# Design review: a nanobody against a PIN domain-containing protein from Methanobacteriaceae

Target PIN domain-containing protein: MIFIDASFIIALVLEKDEFHEKAVKLLSNIMTEDKIITMPMVVETINLIGSCNGGKVGVKIYEYIKDNYTIINYDKLLDESIIHFLKYDGTLSLADSTAVNVMKNQGISEIYSFDSDFDKVDGIIRVH

Starting nanobody, numbered sequentially along the chain: QVQLQESGGGLVQPGGSLRLSCAASGSISNLNFMGWYRQAPGKQRELVAAILTYDLIVYADSVKGRFTISRDNAKNTVYLQMNSLKPEDTAVYYCTAKEKGERGLYWGQGTQVTVSS

Modelled complex:
């Protein structure tokens, strides 16, 4: 199991993204893995893509995520995740804190992300 | 089980064109990924182009503007139109596909593309 950050999905699907080429090269690493993302991160991803590239592109990427990723969502997710948000003094967004929460609860050590803010989190290896 | 059969490889001069085809057959449910990888001698297998879902398409930087991937959903067939071929495009080209909800990739046997100067 691996965790996939919003920044990786954005880089993969948007050709003009600064990290697009790196994301495409890493596609082989993730294709055979169970790819985990949280519902708050899906919302963040689609909101950003929609605001930058329009609703049609946003819907297309939503369908991609739904078909290829395991989306984690449960009632206590934010309540559990707020602890990590406080620990890092809000330098990880609440959405990013849901990733940290799920990774620790599920024993996931690798996150595919171009966001260096994850480098401060103990027990997590950022693949970029 | 899905079986992939590539065709259309061969020998071509630099600047030439080839069109690769890959037909998926067998017990096909829902293919949510189809694409092309290549492997040159002594190198790792690398992505060339893929259709991730609907018309969401990715290309390796080295082939952008020269190669075009397309899919016929009715035939479960993916195509790779290769234009402006260069000697560095010489490789075995592998078709790959993935079913929705499955972890594994299906791989074809590969087809040789040789671009000789």

None of these binders was made or tested; all structures and outcomes were computed.

## Design 1: T53S + K100H

Given T53S + K100H, binding was expected to be essentially unaltered. In CDR2, serine rested against target Y64 as threonine had. In CDR3, histidine replaced lysine's salt bridge to target D67 with a hydrogen bond, suggesting that either polar contact could serve. The starting sequence remained the parent.

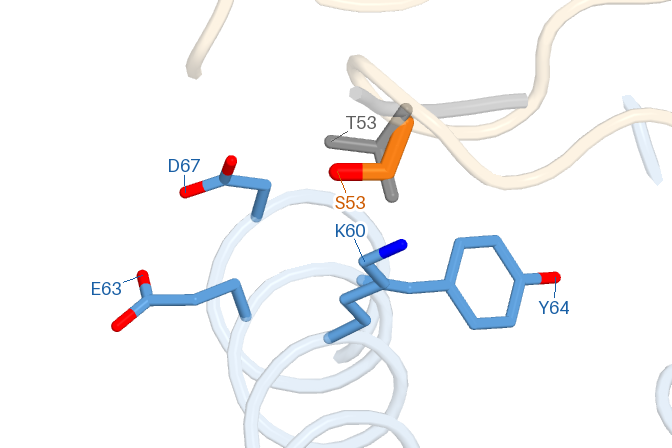
T53S is shown with target K60, E63, Y64 and D67, the old side chain in gray, the new in orange and the target in blue. Only one of the repeated predictions is pictured each time, with dashes for its possible hydrogen bonds; some don't hold up in repeat predictions, and the text doesn't count them.

## Design 2: T53D

T53D made the nanobody a far better predicted binder. Aspartate kept the contact with target Y64, reached D67 and formed a hydrogen bond to N68. That bond, for which a carboxylate is a good acceptor, probably outweighed any repulsion from target D67. Elsewhere, binder K98 met target M31, while binder Y54 left target E63 and binder R103 lost its salt bridge to target D34. This design became the parent.

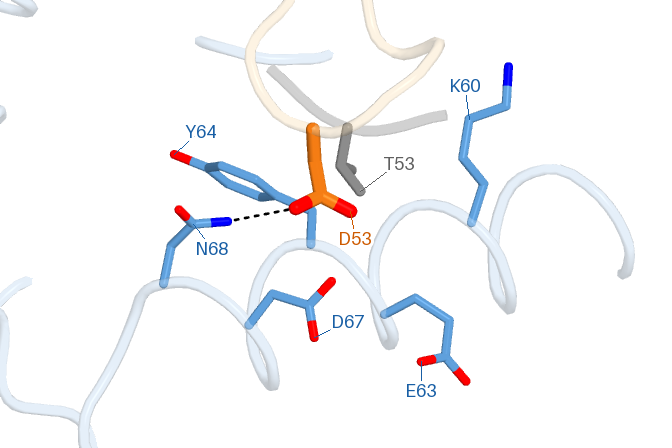
T53D is shown beside target Y64, D67 and N68.

## Design 3: D53L + G101Y

Once D53L + G101Y was in the sequence, computed affinity was far lower. Leucine's side chain could not hydrogen-bond to target N68 and only grazed the helix carrying it, and binder N32 also lost its bond to N68. The new CDR3 tyrosine merely brushed target K66 and D67. The lost polar contacts were the likelier cause, though the swaps were not separated. Neither was kept.

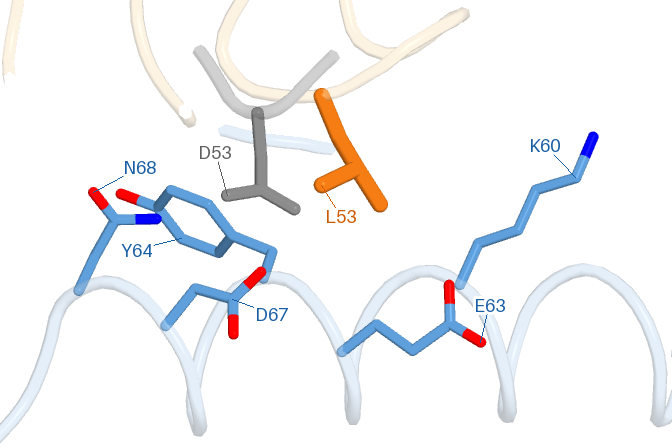
D53L is shown with target Y64, D67 and N68.

## Design 4: F33M

F33M weakened predicted binding. Both side chains at this CDR1 position lay against target M31, so the contacts did not explain the drop. A rigid, flat ring may have suited that hydrophobic surface better than a flexible chain. F33 stayed.

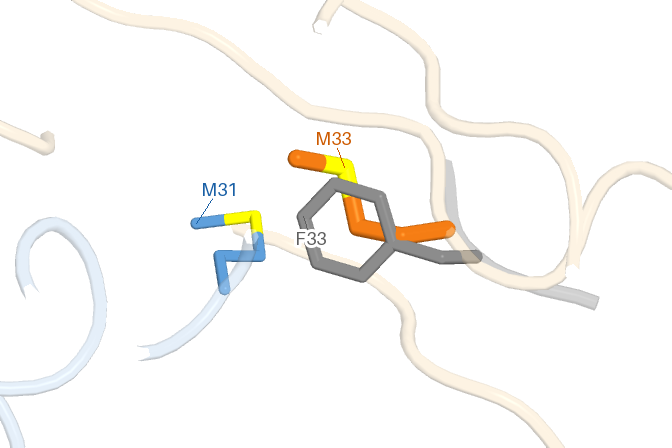
F33M is shown next to target M31.

## Design 5: N30R + G104V

With N30R + G104V, improved binding was expected. Neither original residue had touched the target steadily, and the new ones only skimmed it, the CDR1 arginine at target D67 and the CDR3 valine at target T32. Binder Y54 settled against target E63 and Y64, and binder D53 shifted its packing from target D67 to N68, although some other contacts lapsed. Positive charge near the acidic D67 may have helped, but neither swap could be credited alone. Both entered the parent.

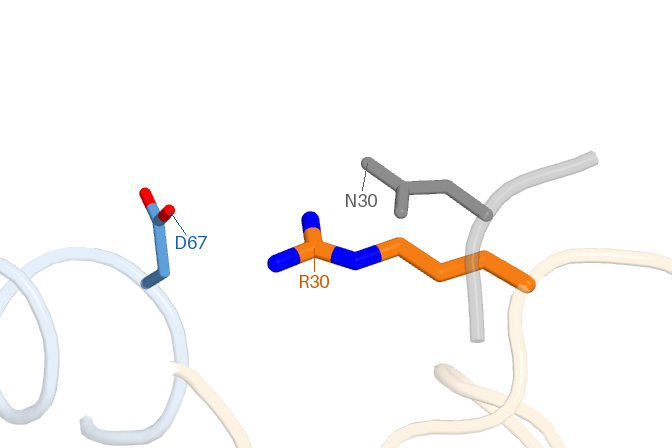
N30R is shown with target D67.

## Design 6: R30S + D53T + V104T

R30S + D53T + V104T made the modelled nanobody bind far worse. Binder S30 and T104 had no lasting contact with the target. Binder T53 still met target Y64, but the hydrogen bonds from positions 53 and 32 to target N68 disappeared, as did the one from binder Y54 to target D67. Design 2 pointed to the missing aspartate as the probable main cost. The parent was retained.

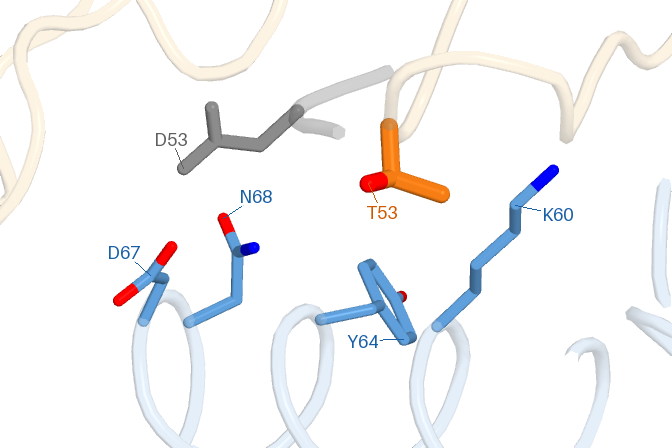
D53T is shown among target K60, Y64, D67 and N68.

## Design 7: N32S

Once N32S was introduced, predicted affinity fell. The shorter serine in CDR1 lost asparagine's hydrogen bond to target N68, and binder D53 no longer sat snugly against target Y64 and N68. The loosening around D53 may have mattered as much as the bond itself. The swap was dropped.

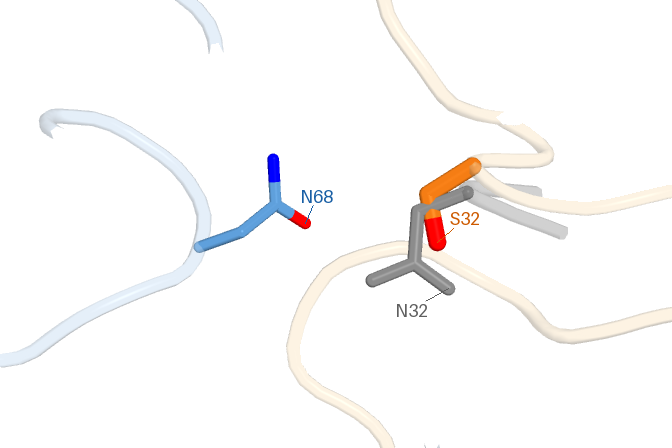
N32S is shown with target N68.

## Design 8: F33V + K98G + R103M

F33V + K98G + R103M greatly weakened computed binding. The parent's F33 had covered target L27 and M31, whereas valine reached only M31. In CDR3, glycine removed the lysine chain that had also leaned on target M31. Methionine lay along target T32, E33 and D34 without arginine's salt bridge. Thinner hydrophobic cover around target M31 was a plausible cause, though no swap was isolated. None was carried forward.

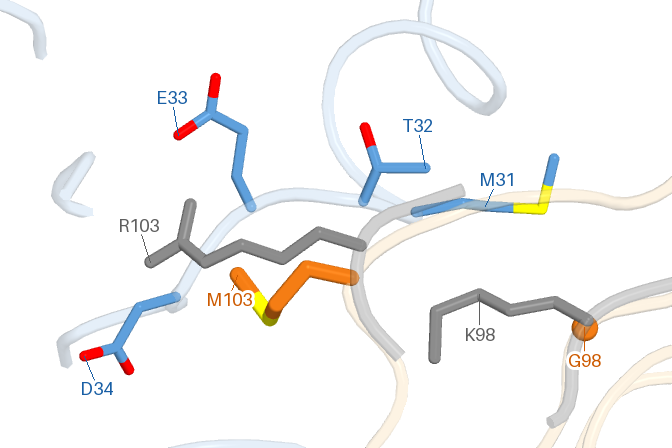
R103M and K98G are shown with target M31, T32, E33 and D34.

## Design 9: R103K

Given R103K, binding was expected to stay about the same. Lysine preserved the salt bridge to target D34, suggesting that this loop residue had no particular need for arginine's guanidinium group. The parent kept R103.

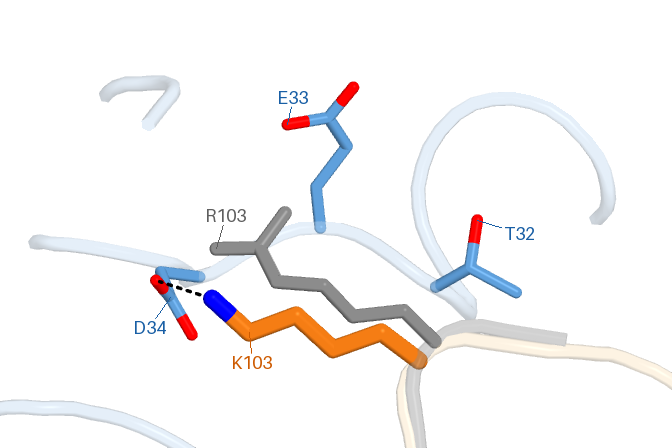
R103K is shown beside target T32, E33 and D34.

## Design 10: D53L + V58L + R103Q

D53L + V58L + R103Q produced a much poorer predicted binder. Binder L53 touched target Y64 but gave up the hydrogen bond to N68, and neighbouring binder Y54 drew away from target E63 and Y64. Position 58 in CDR2 switched from target V24 to L12, while glutamine exchanged the salt bridge with target D34 for contact with T32. Losing D53 again seemed the likeliest explanation, although the other swaps may have contributed. The parent stood.

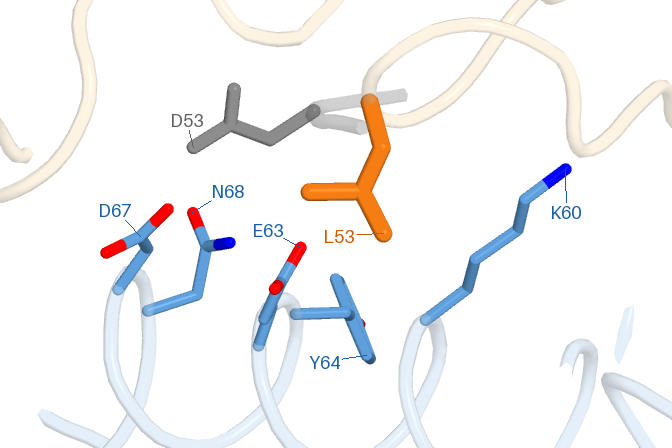
D53L is shown with target E63, Y64, D67 and N68.

## Design 11: F33V + L52K + Y54Q

With F33V + L52K + Y54Q in the sequence, predicted affinity was far lower. The variant could not be placed reliably on the target, so its contacts were unknown. In the parent, F33 had covered target L27 and M31, L52 had spanned target L27 and Y64, and Y54 had lain along target E63, Y64 and D67. Removing two rings while putting a charge into a hydrophobic patch probably disrupted that core. All three swaps were discarded.

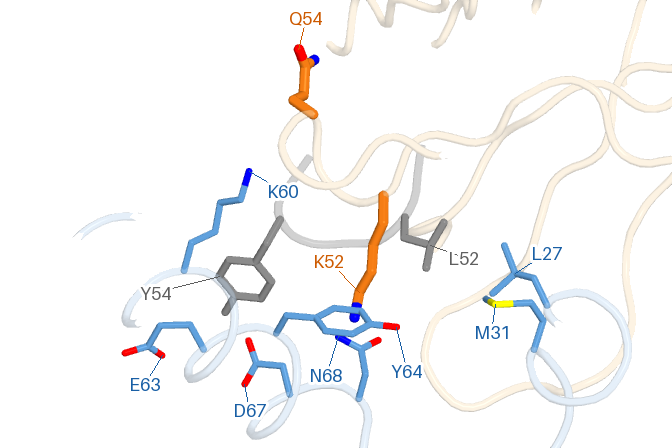
Y54Q and L52K, with the variant laid onto the parent's pose, are shown near target L27, M31, E63, Y64 and D67.

## Design 12: N32D + L56I + R103K

N32D + L56I + R103K improved predicted binding. Binder D32 only brushed target N68, but binder K100 gained a hydrogen bond to that residue. Isoleucine in CDR2 held target I61 and Y64 while releasing V13, and binder K103 kept the salt bridge to target D34. Binder Y59 and D61 gained backbone hydrogen bonds to target H20 and E21, respectively, though some packing at target V24 and S28 was lost.

Because R103K alone had changed little, the gain probably involved one or both other swaps, perhaps through a small reseating of the binder. All three entered the parent.

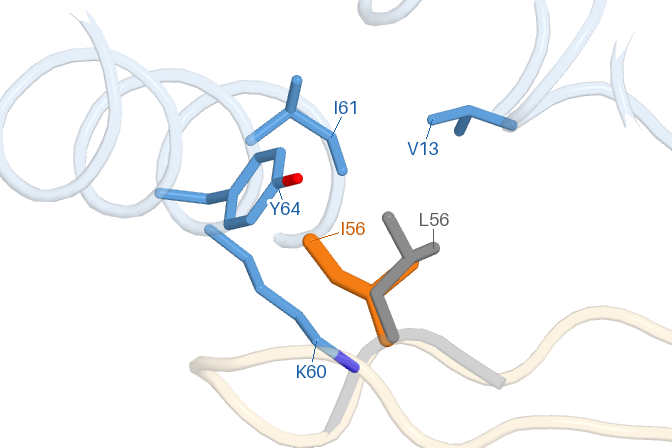
L56I is shown with target V13, K60, I61 and Y64.

## Design 13: F33I + D55Y

Given F33I + D55Y, sharply diminished binding was expected. Isoleucine retained target M31 but missed L27, as valine had. The CDR2 tyrosine leaned on target K60, replacing a backbone hydrogen bond, and binder D53 lost its hydrogen bond and packing with target N68. Either swap could have been responsible, though the result fitted a preference for phenylalanine at position 33. Neither was kept.

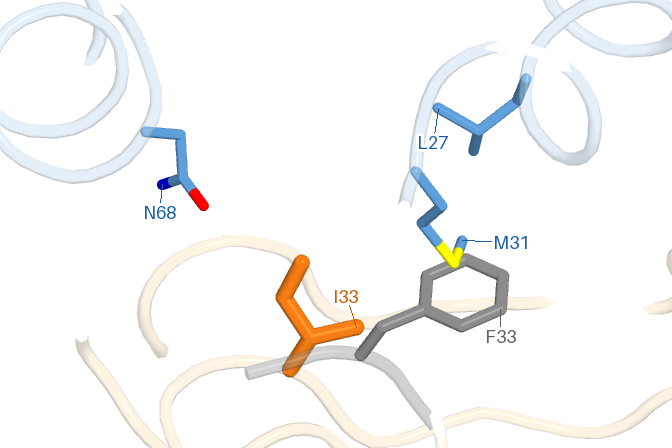
F33I is shown with target L27, M31 and N68.

## Design 14: Y54H + K98S + K103N

Y54H + K98S + K103N left the modelled nanobody binding much as before. Histidine, another polar ring, reproduced tyrosine's contacts with target E63, Y64 and D67, including the hydrogen bond to D67. Serine largely withdrew from target M31, but binder L105 moved against it. Asparagine hydrogen-bonded to target D34 in place of the salt bridge. These substitute contacts may have offset the losses. The parent was unchanged.

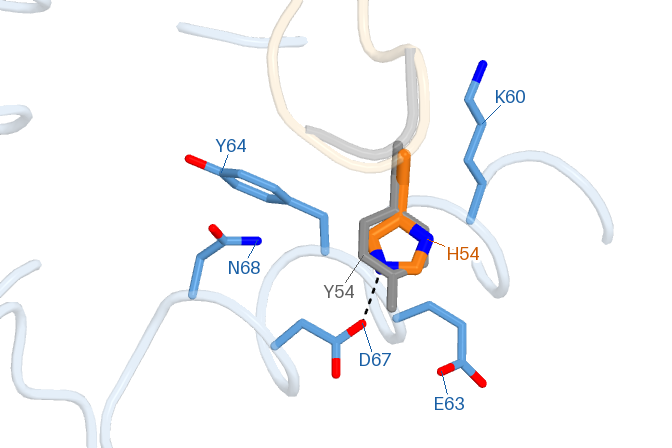
Y54H is shown beside target E63, Y64 and D67.

## Design 15: I57T

Once I57T was in place, computed affinity was about the same. Neither side chain engaged the target steadily, which probably explained the tolerance at this CDR2 position. The swap was not adopted.

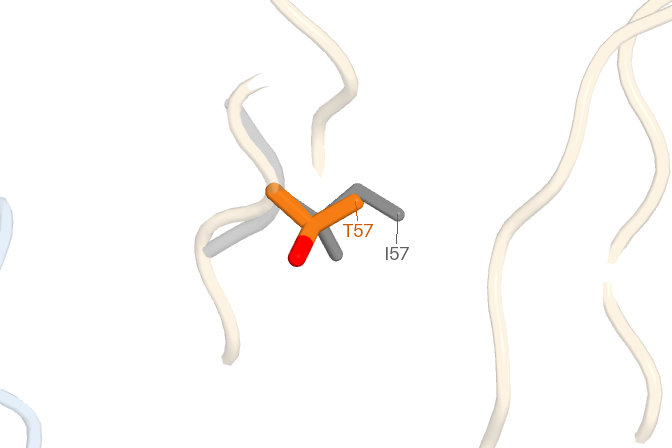
I57T is shown, with no target residue near enough to draw.

## The final design and what the predictions favored

Design 12 was the best overall, carrying N30R + N32D + T53D + L56I + R103K + G104V. It was predicted to bind far better than the starting nanobody, with a confidently modelled interface.

Final sequence: QVQLQESGGGLVQPGGSLRLSCAASGSISRLDFMGWYRQAPGKQRELVAAILDYDIIVYADSVKGRFTISRDNAKNTVYLQMNSLKPEDTAVYYCTAKEKGEKVLYWGQGTQVTVSS

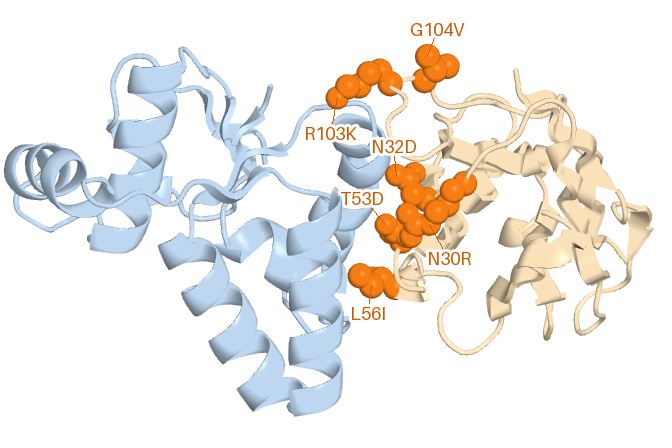
The final complex is shown with the target in pale blue, the binder in pale orange and side chains that differ from the start as orange spheres.

Most clearly, the predictions favored aspartate at binder position 53, resting on target Y64 and hydrogen-bonding to N68 despite the nearby D67. They also favored phenylalanine at 33, over target L27 and M31. Hydrophobic L52 and I56 and a hydrogen-bonding ring at 54, tyrosine or histidine, completed the binder's hold around target Y64, though these positions were only changed in combination.

The edges appeared more forgiving. Binder position 103 accepted arginine or lysine opposite target D34, and asparagine alongside other swaps, while position 57 tolerated threonine. Binder R30, V104 and D32 arrived in improved designs without individual proof of benefit. The predictions argued against threonine, serine or leucine at 53, against methionine or branched aliphatic residues at 33 and, more tentatively, against a charge at 52.